The starting design was a nanobody modelled against a DUF4440 domain-containing protein from Burkholderiaceae. It sat with CDR2 and the neighbouring framework against the target's strands and a helical patch, while CDR1 and CDR3 reached toward a loop. No experimental measurements went into this: the structures and binding effects are all computational predictions.

Target sequence: MNEADVQQEVIRLEQARCRALIEADIGSLEKLVSDDVVHVHANGKTDDKAAYLSMVEKQIRFLEASRQELDVRVYGDAAIATGRLDQVIELKQTAQRINMHVMTTQVWVKRDAIWQQVSQSQCQIGGFDLDTQLVGNPRH

Starting nanobody: QVQLVESGGGLVRTGGSLRLSCAASGSVSRDDITKWYRQAPGLQREWIATILGDRYPFYASSVEGRFTGSRENEETVYLYLNNLEPEDTAVYYCEVISDRTNRSYWGQGTQVTVSS

Predicted starting complex, target first:
Amino acid sequence: MNEADVQQEVIRLEQARCRALIEADIGSLEKLVSDDVVHVHANGKTDDKAAYLSMVEKQIRFLEASRQELDVRVYGDAAIATGRLDQVIELKQTAQRINMHVMTTQVWVKRDAIWQQVSQSQCQIGGFDLDTQLVGNPRH
Amino acid sequence: QVQLVESGGGLVRTGGSLRLSCAASGSVSRDDITKWYRQAPGLQREWIATILGDRYPFYASSVEGRFTGSRENEETVYLYLNNLEPEDTAVYYCEVISDRTNRSYWGQGTQVTVSS
């Protein structure tokens, strides 16, 4: 594949990851992320693959996940994808809904002719929108 | 049953920093959800952060980039308040939602006062 073909393939795979989040399709996520994946959160904590899949299965429902722009830079069998990700999530336990606007950087690696995500980091863009969130009222 | 105590509030100057603690005792888990709120006198309580388990932080736009939440262990979640401004003056509360029971527990609050 030439560089442009790799760029389009990585974009297609990230769109598939977003779709799999919305559908809670654990089987597709297992194929898209590598066994050695690391997701880094804004507080410096990390998820491995098992924690990532468990989050999708048990903790967070993704109502929307969309890419507006994704800049893909190709370095041989590695690709770095940077761009905005907009998500609407619902915390399954509390029904709290959060509109998320983040900038992400991802690393994708080709192994045995298969591209998988090996890393993702994200940071908030200006905070999260609360228009669908339920706010508790303490009685303490 | 869960009991919560917020601590770490105090008086600081504009630009200063504090670390708030939400200390939970009883039947606690690393998978519990911790939410942070603040309330200035005469205003409605404002959601400012949610920490889902130990690694999924979510921040309101009013505090994004300045506040960071993280779980230390099953009992304790910290909220780091940086670059504080007078409008951050409020009583800060944590709410814990038990992963096991879905019950919500609240602390008594800790006062943060930011002077110019």

Numbering runs sequentially along each chain, with no antibody scheme applied. In CDR2, the binder's R55 and Y56 both engaged target D47, and its F58 lay against a hydrophobic cluster including target I89, I98, M100 and F128. CDR3 met target Q93 and T94. Each candidate was made from, and compared with, the best design so far, which I call the parent sequence.

The first candidate combined L to Y at position 52, R to K at position 55 and D to H at position 99, and the predicted verdict for binding was impairment. In the parent, L52 had packed against target I60, R55 had formed a salt bridge with target D47, and D99 had only grazed target Q93. The candidate had no reliable pose, so its contacts could not show which substitution was responsible.

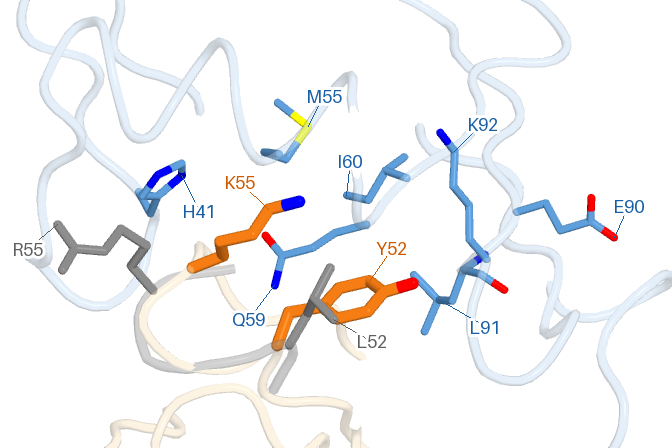
R to K at position 55 and L to Y at position 52 are overlaid on the parent pose near target H41, M55 and I60, with old side chains gray, new ones orange and target residues blue. Each close-up shows one of several predicted models, with close polar atoms joined by dashes; only those that persist from model to model count as bonds in the text.

Under I to N at position 97, S to T at position 98 and D to E at position 99, all in CDR3, the modelled interface became stronger. I97 had simply packed against target T94. N97 kept that contact and added side-chain and backbone hydrogen bonds to target Q93, while positions 98 and 99 behaved much as before. An amide plausibly suited this polar loop, though the three substitutions were not separated. Despite some lost packing at binder R55 and T68, this became the parent sequence.

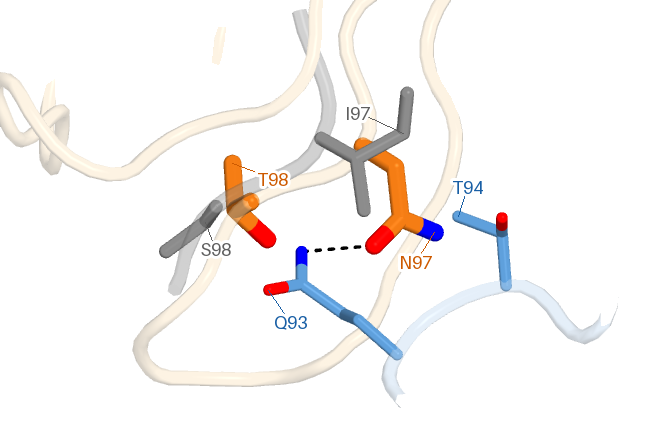
I to N at position 97 and S to T at position 98 are shown beside target Q93 and T94.

The way I read the prediction, Y to R at position 56 was a large loss for binding. The tyrosine had packed against target H41, D47 and M55 and hydrogen bonded to D47. Arginine might look a natural partner for that aspartate, but no dependable pose emerged. I suspect a flexible, charged chain could not replace the ring's packing.

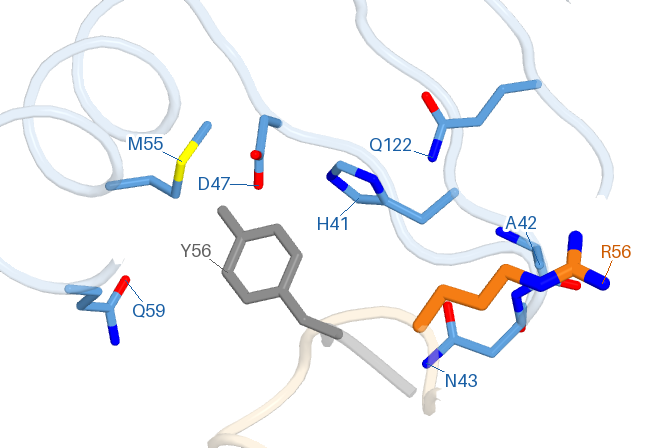
Y to R at position 56 is overlaid on the parent pose near target H41, D47 and M55.

With T to N at position 50 and L to Y at position 52, the computed verdict was severe impairment. Binder T50 had hydrogen bonded to target Q96, and L52 had rested on target I60. Both replacements were larger and may have crowded the site, but without a credible pose I could not blame either one.

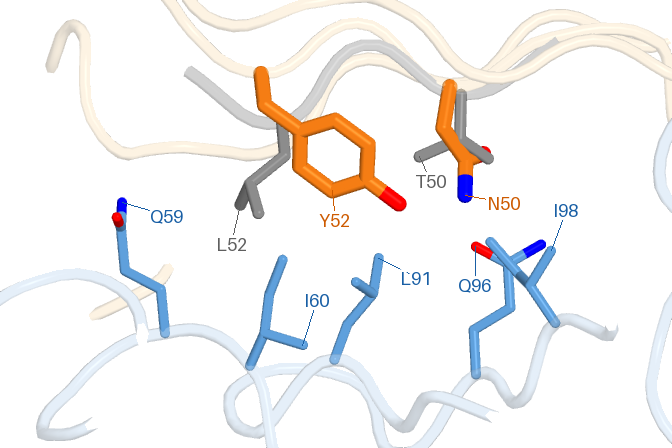
L to Y at position 52 and T to N at position 50 are overlaid on the parent pose near target I60 and Q96.

Under N to L at position 102, the predicted interface became far weaker. This CDR3 asparagine had hydrogen bonded to the backbone of target Q93. Leucine is similar in size but has no polar side-chain group, which probably explains why the complex no longer settled into a clear arrangement.

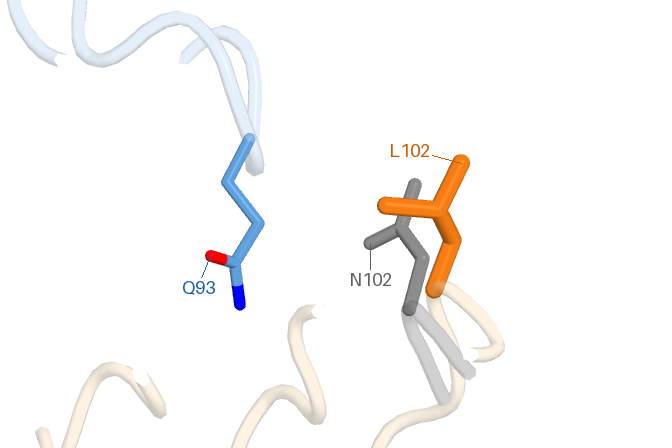
N to L at position 102 is overlaid on the parent pose beside target Q93.

R to K at position 55, this time alone, was a large predicted loss. Lysine kept the positive charge that had paired with target D47, yet the nanobody could not be placed with confidence. I inferred that the salt bridge depended on arginine's reach and its flat guanidinium group, which can donate several hydrogen bonds.

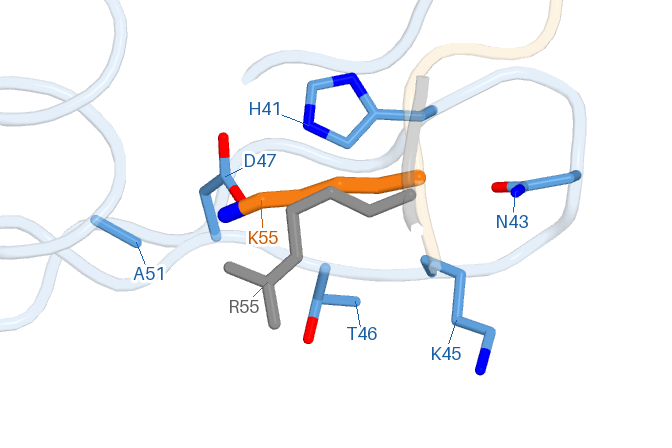
R to K at position 55 is overlaid on the parent pose near target K45, T46 and D47.

When P to A at position 57 was introduced, the predicted verdict was improvement. The proline had packed against target N43, whereas alanine only brushed it, and binder F58 lost its contact with target L91. The contacts did not explain the gain, although removing proline may have relaxed the CDR2 backbone. A57 was carried forward.

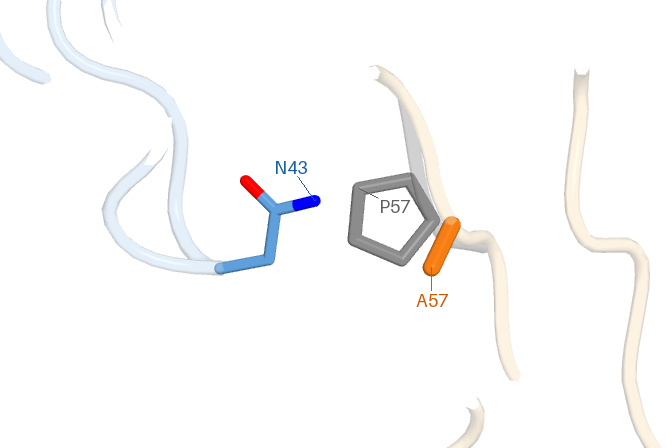
P to A at position 57 is shown beside target N43.

Under T to N at position 50, Y to E at position 56 and N to D at position 97, the modelled interface became much weaker. The parent residues had hydrogen bonded to target Q96, D47 and Q93, respectively, and the candidate gave no trustworthy pose. Putting glutamate beside target D47 could have caused repulsion, but the other substitutions may also have contributed.

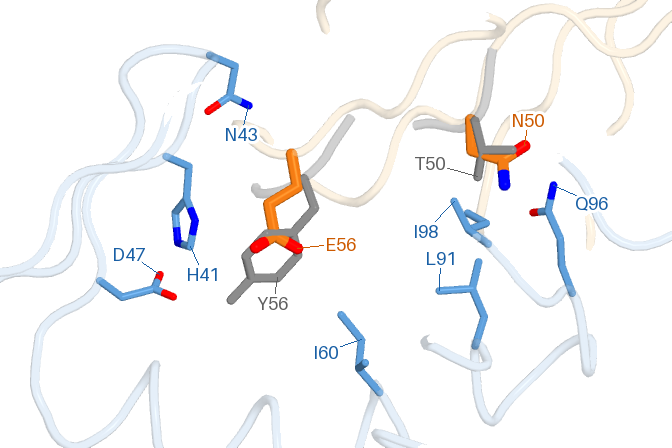
Y to E at position 56 and T to N at position 50 are overlaid on the parent pose near target H41, D47 and Q96.

As I see it, Y to I at position 56 was a predicted loss. Isoleucine still packed against target H41 and M55, but the packing and hydrogen bond with target D47 were gone. Together with the arginine result, this suggested that the site preferred both of tyrosine's features, a ring and a hydroxyl.

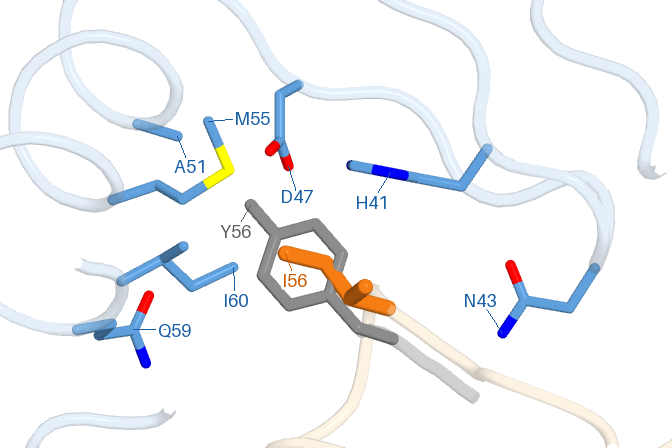
Y to I at position 56 is shown among target H41, D47 and M55.

For L to S at position 52 with F to K at position 58, the computed verdict was severe impairment. L52 had covered target I60, and F58 had packed against target I89, I98, M100 and F128. No convincing pose remained. Polar and charged replacements were probably a poor match for those greasy surfaces, though their effects could not be told apart.

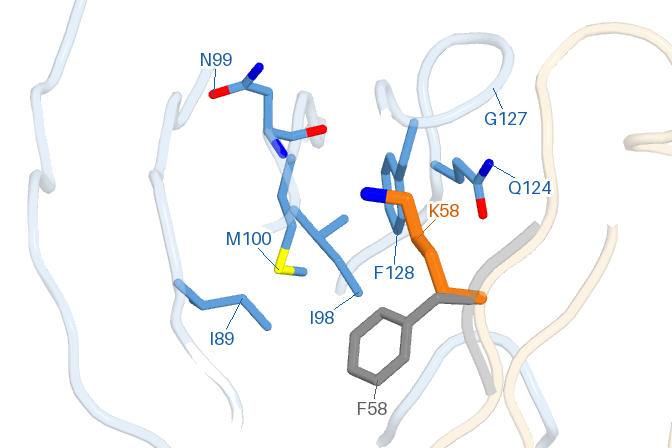
F to K at position 58 is overlaid on the parent pose near target I89, I98, M100 and F128.

Under D to T at position 31, R to H at position 55 and F to M at position 58, the predicted interface became far weaker. Binder D31 in CDR1 had hardly contacted target Q93, so I suspected the other two more. Histidine is short and mostly neutral, making it an unlikely salt-bridge partner for target D47, and methionine offered the hydrophobic cluster no ring. There was no reliable pose to check this against.

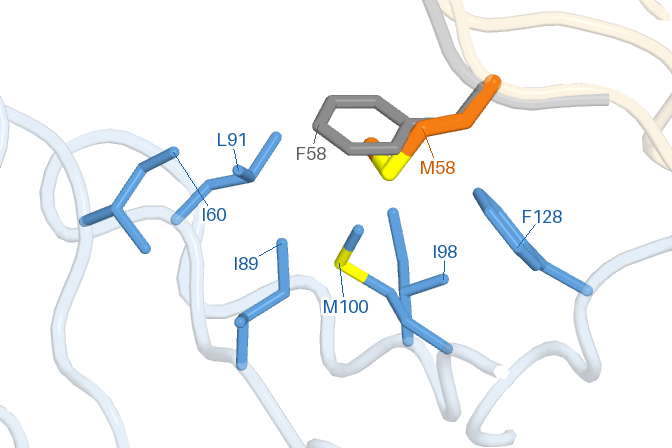
F to M at position 58 is overlaid on the parent pose near target I89, I98, M100 and F128.

Taken together, T to R at position 50, R to H at position 55 and Y to L at position 56 were a heavy predicted loss, again without a settled pose. They replaced a hydrogen-bond partner of target Q96 and both residues that had gripped target D47. The result fitted the earlier sensitivity of positions 55 and 56 but isolated nothing.

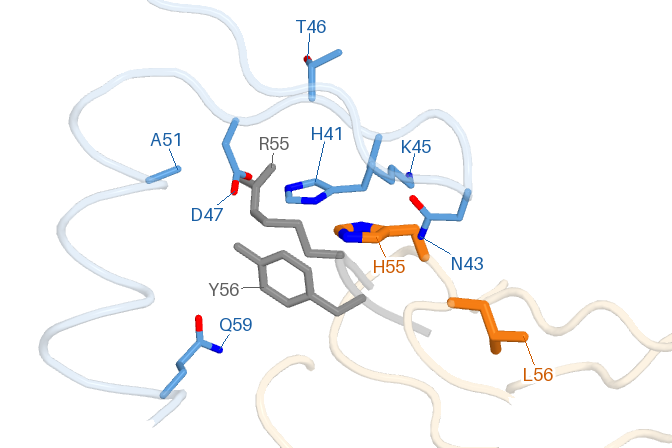
R to H at position 55 and Y to L at position 56 are overlaid on the parent pose near target H41, T46 and D47.

With K to T at position 35 and F to W at position 58, the predicted verdict was improvement. In CDR1, K35 had hydrogen bonded to target T94 and packed against T94 and Q96, while T35 hydrogen bonded to Q96. W58 kept the phenylalanine's contacts and also reached target I60 and L91, so the larger ring seemed to fill the cluster better. Binder I33, W47 and L52 gained packing on target T94, D129 and Q59, respectively. The credit belonged to the pair, and both entered the parent sequence.

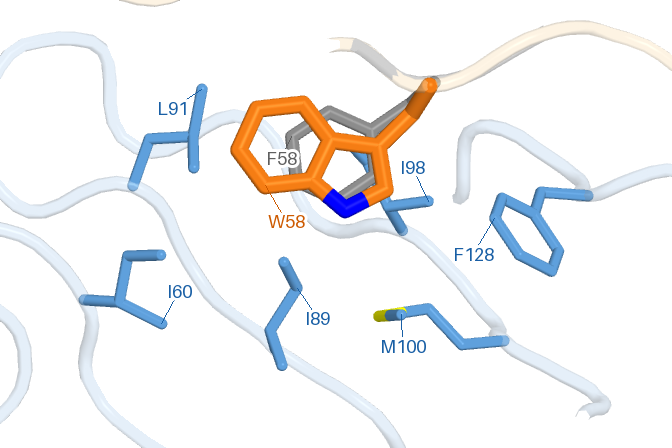
F to W at position 58 is shown among target I60, I89, L91, I98, M100 and F128.

Under A to Q at position 57, the modelled interface became neither stronger nor weaker. Like alanine, glutamine only skimmed target N43, suggesting that this side chain contributed little. The parent kept A57.

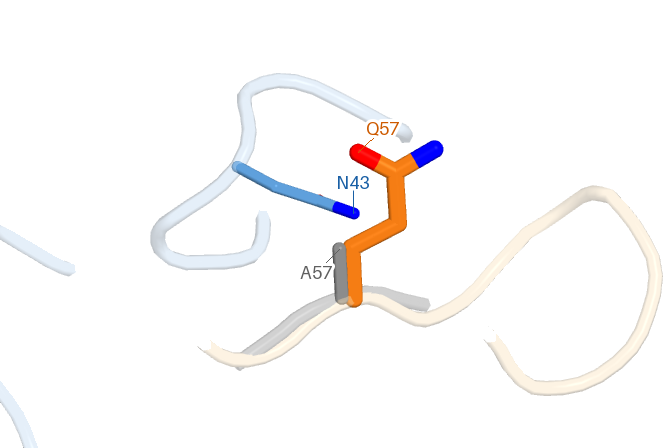
A to Q at position 57 is shown beside target N43.

The combination of V to T at position 28, A to Q at position 57 and R to K at position 100 was, by the prediction, a non-event for binding. Binder positions 28 and 100 had no persistent target contact before or after, and position 57 stayed marginal. Binder T98 lost its backbone hydrogen bond to target Q93 with little apparent cost. None of these substitutions was kept.

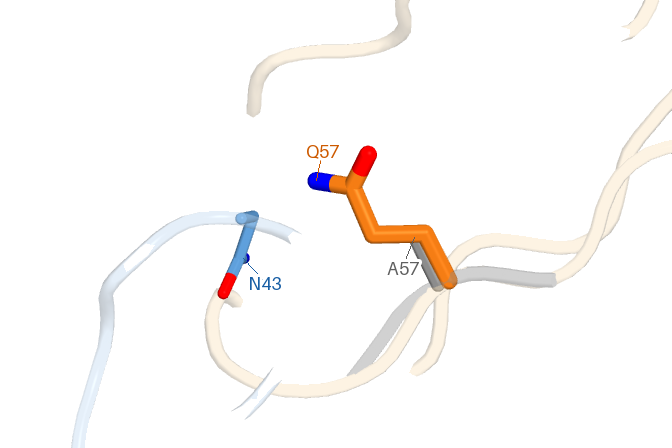
A to Q at position 57 is shown next to target N43.

The best design overall therefore carried T35, A57, W58, N97, T98 and E99. It was predicted to bind far better than the start, with a confidently modelled interface.

Final nanobody: QVQLVESGGGLVRTGGSLRLSCAASGSVSRDDITTWYRQAPGLQREWIATILGDRYAWYASSVEGRFTGSRENEETVYLYLNNLEPEDTAVYYCEVNTERTNRSYWGQGTQVTVSS

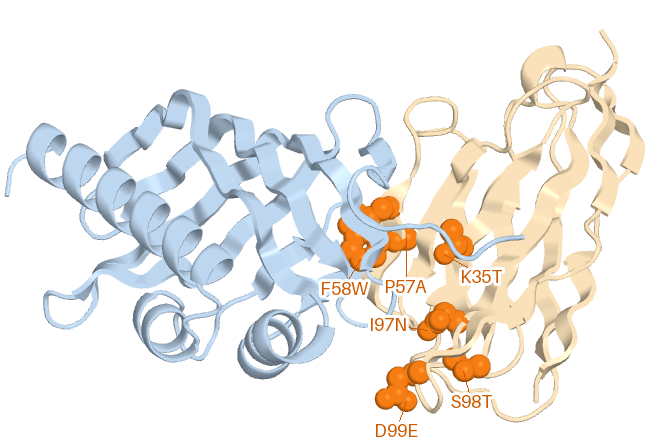
The whole final complex is shown with the target pale blue, the binder pale orange and side chains that differ from the start as orange spheres.

For this target, the predictions favored a CDR2 with arginine at binder position 55 to pair with target D47, tyrosine at 56 to pack and hydrogen bond beside it, and a large aromatic at 58 for the hydrophobic cluster. Around target Q93, T94 and Q96, they favored small, neutral hydrogen bonders: asparagine at binder positions 97 and 102 and threonine at 35 and 50. Leucine at 52 seemed worth keeping against target I60, and position 57 did better with alanine than proline while tolerating glutamine. The evidence at 35, 50, 52, 58 and 97 came only from combined substitutions. I would avoid replacing R55, even with lysine, giving up the tyrosine at 56, making 102 hydrophobic, or pointing a charge into the cluster around 58.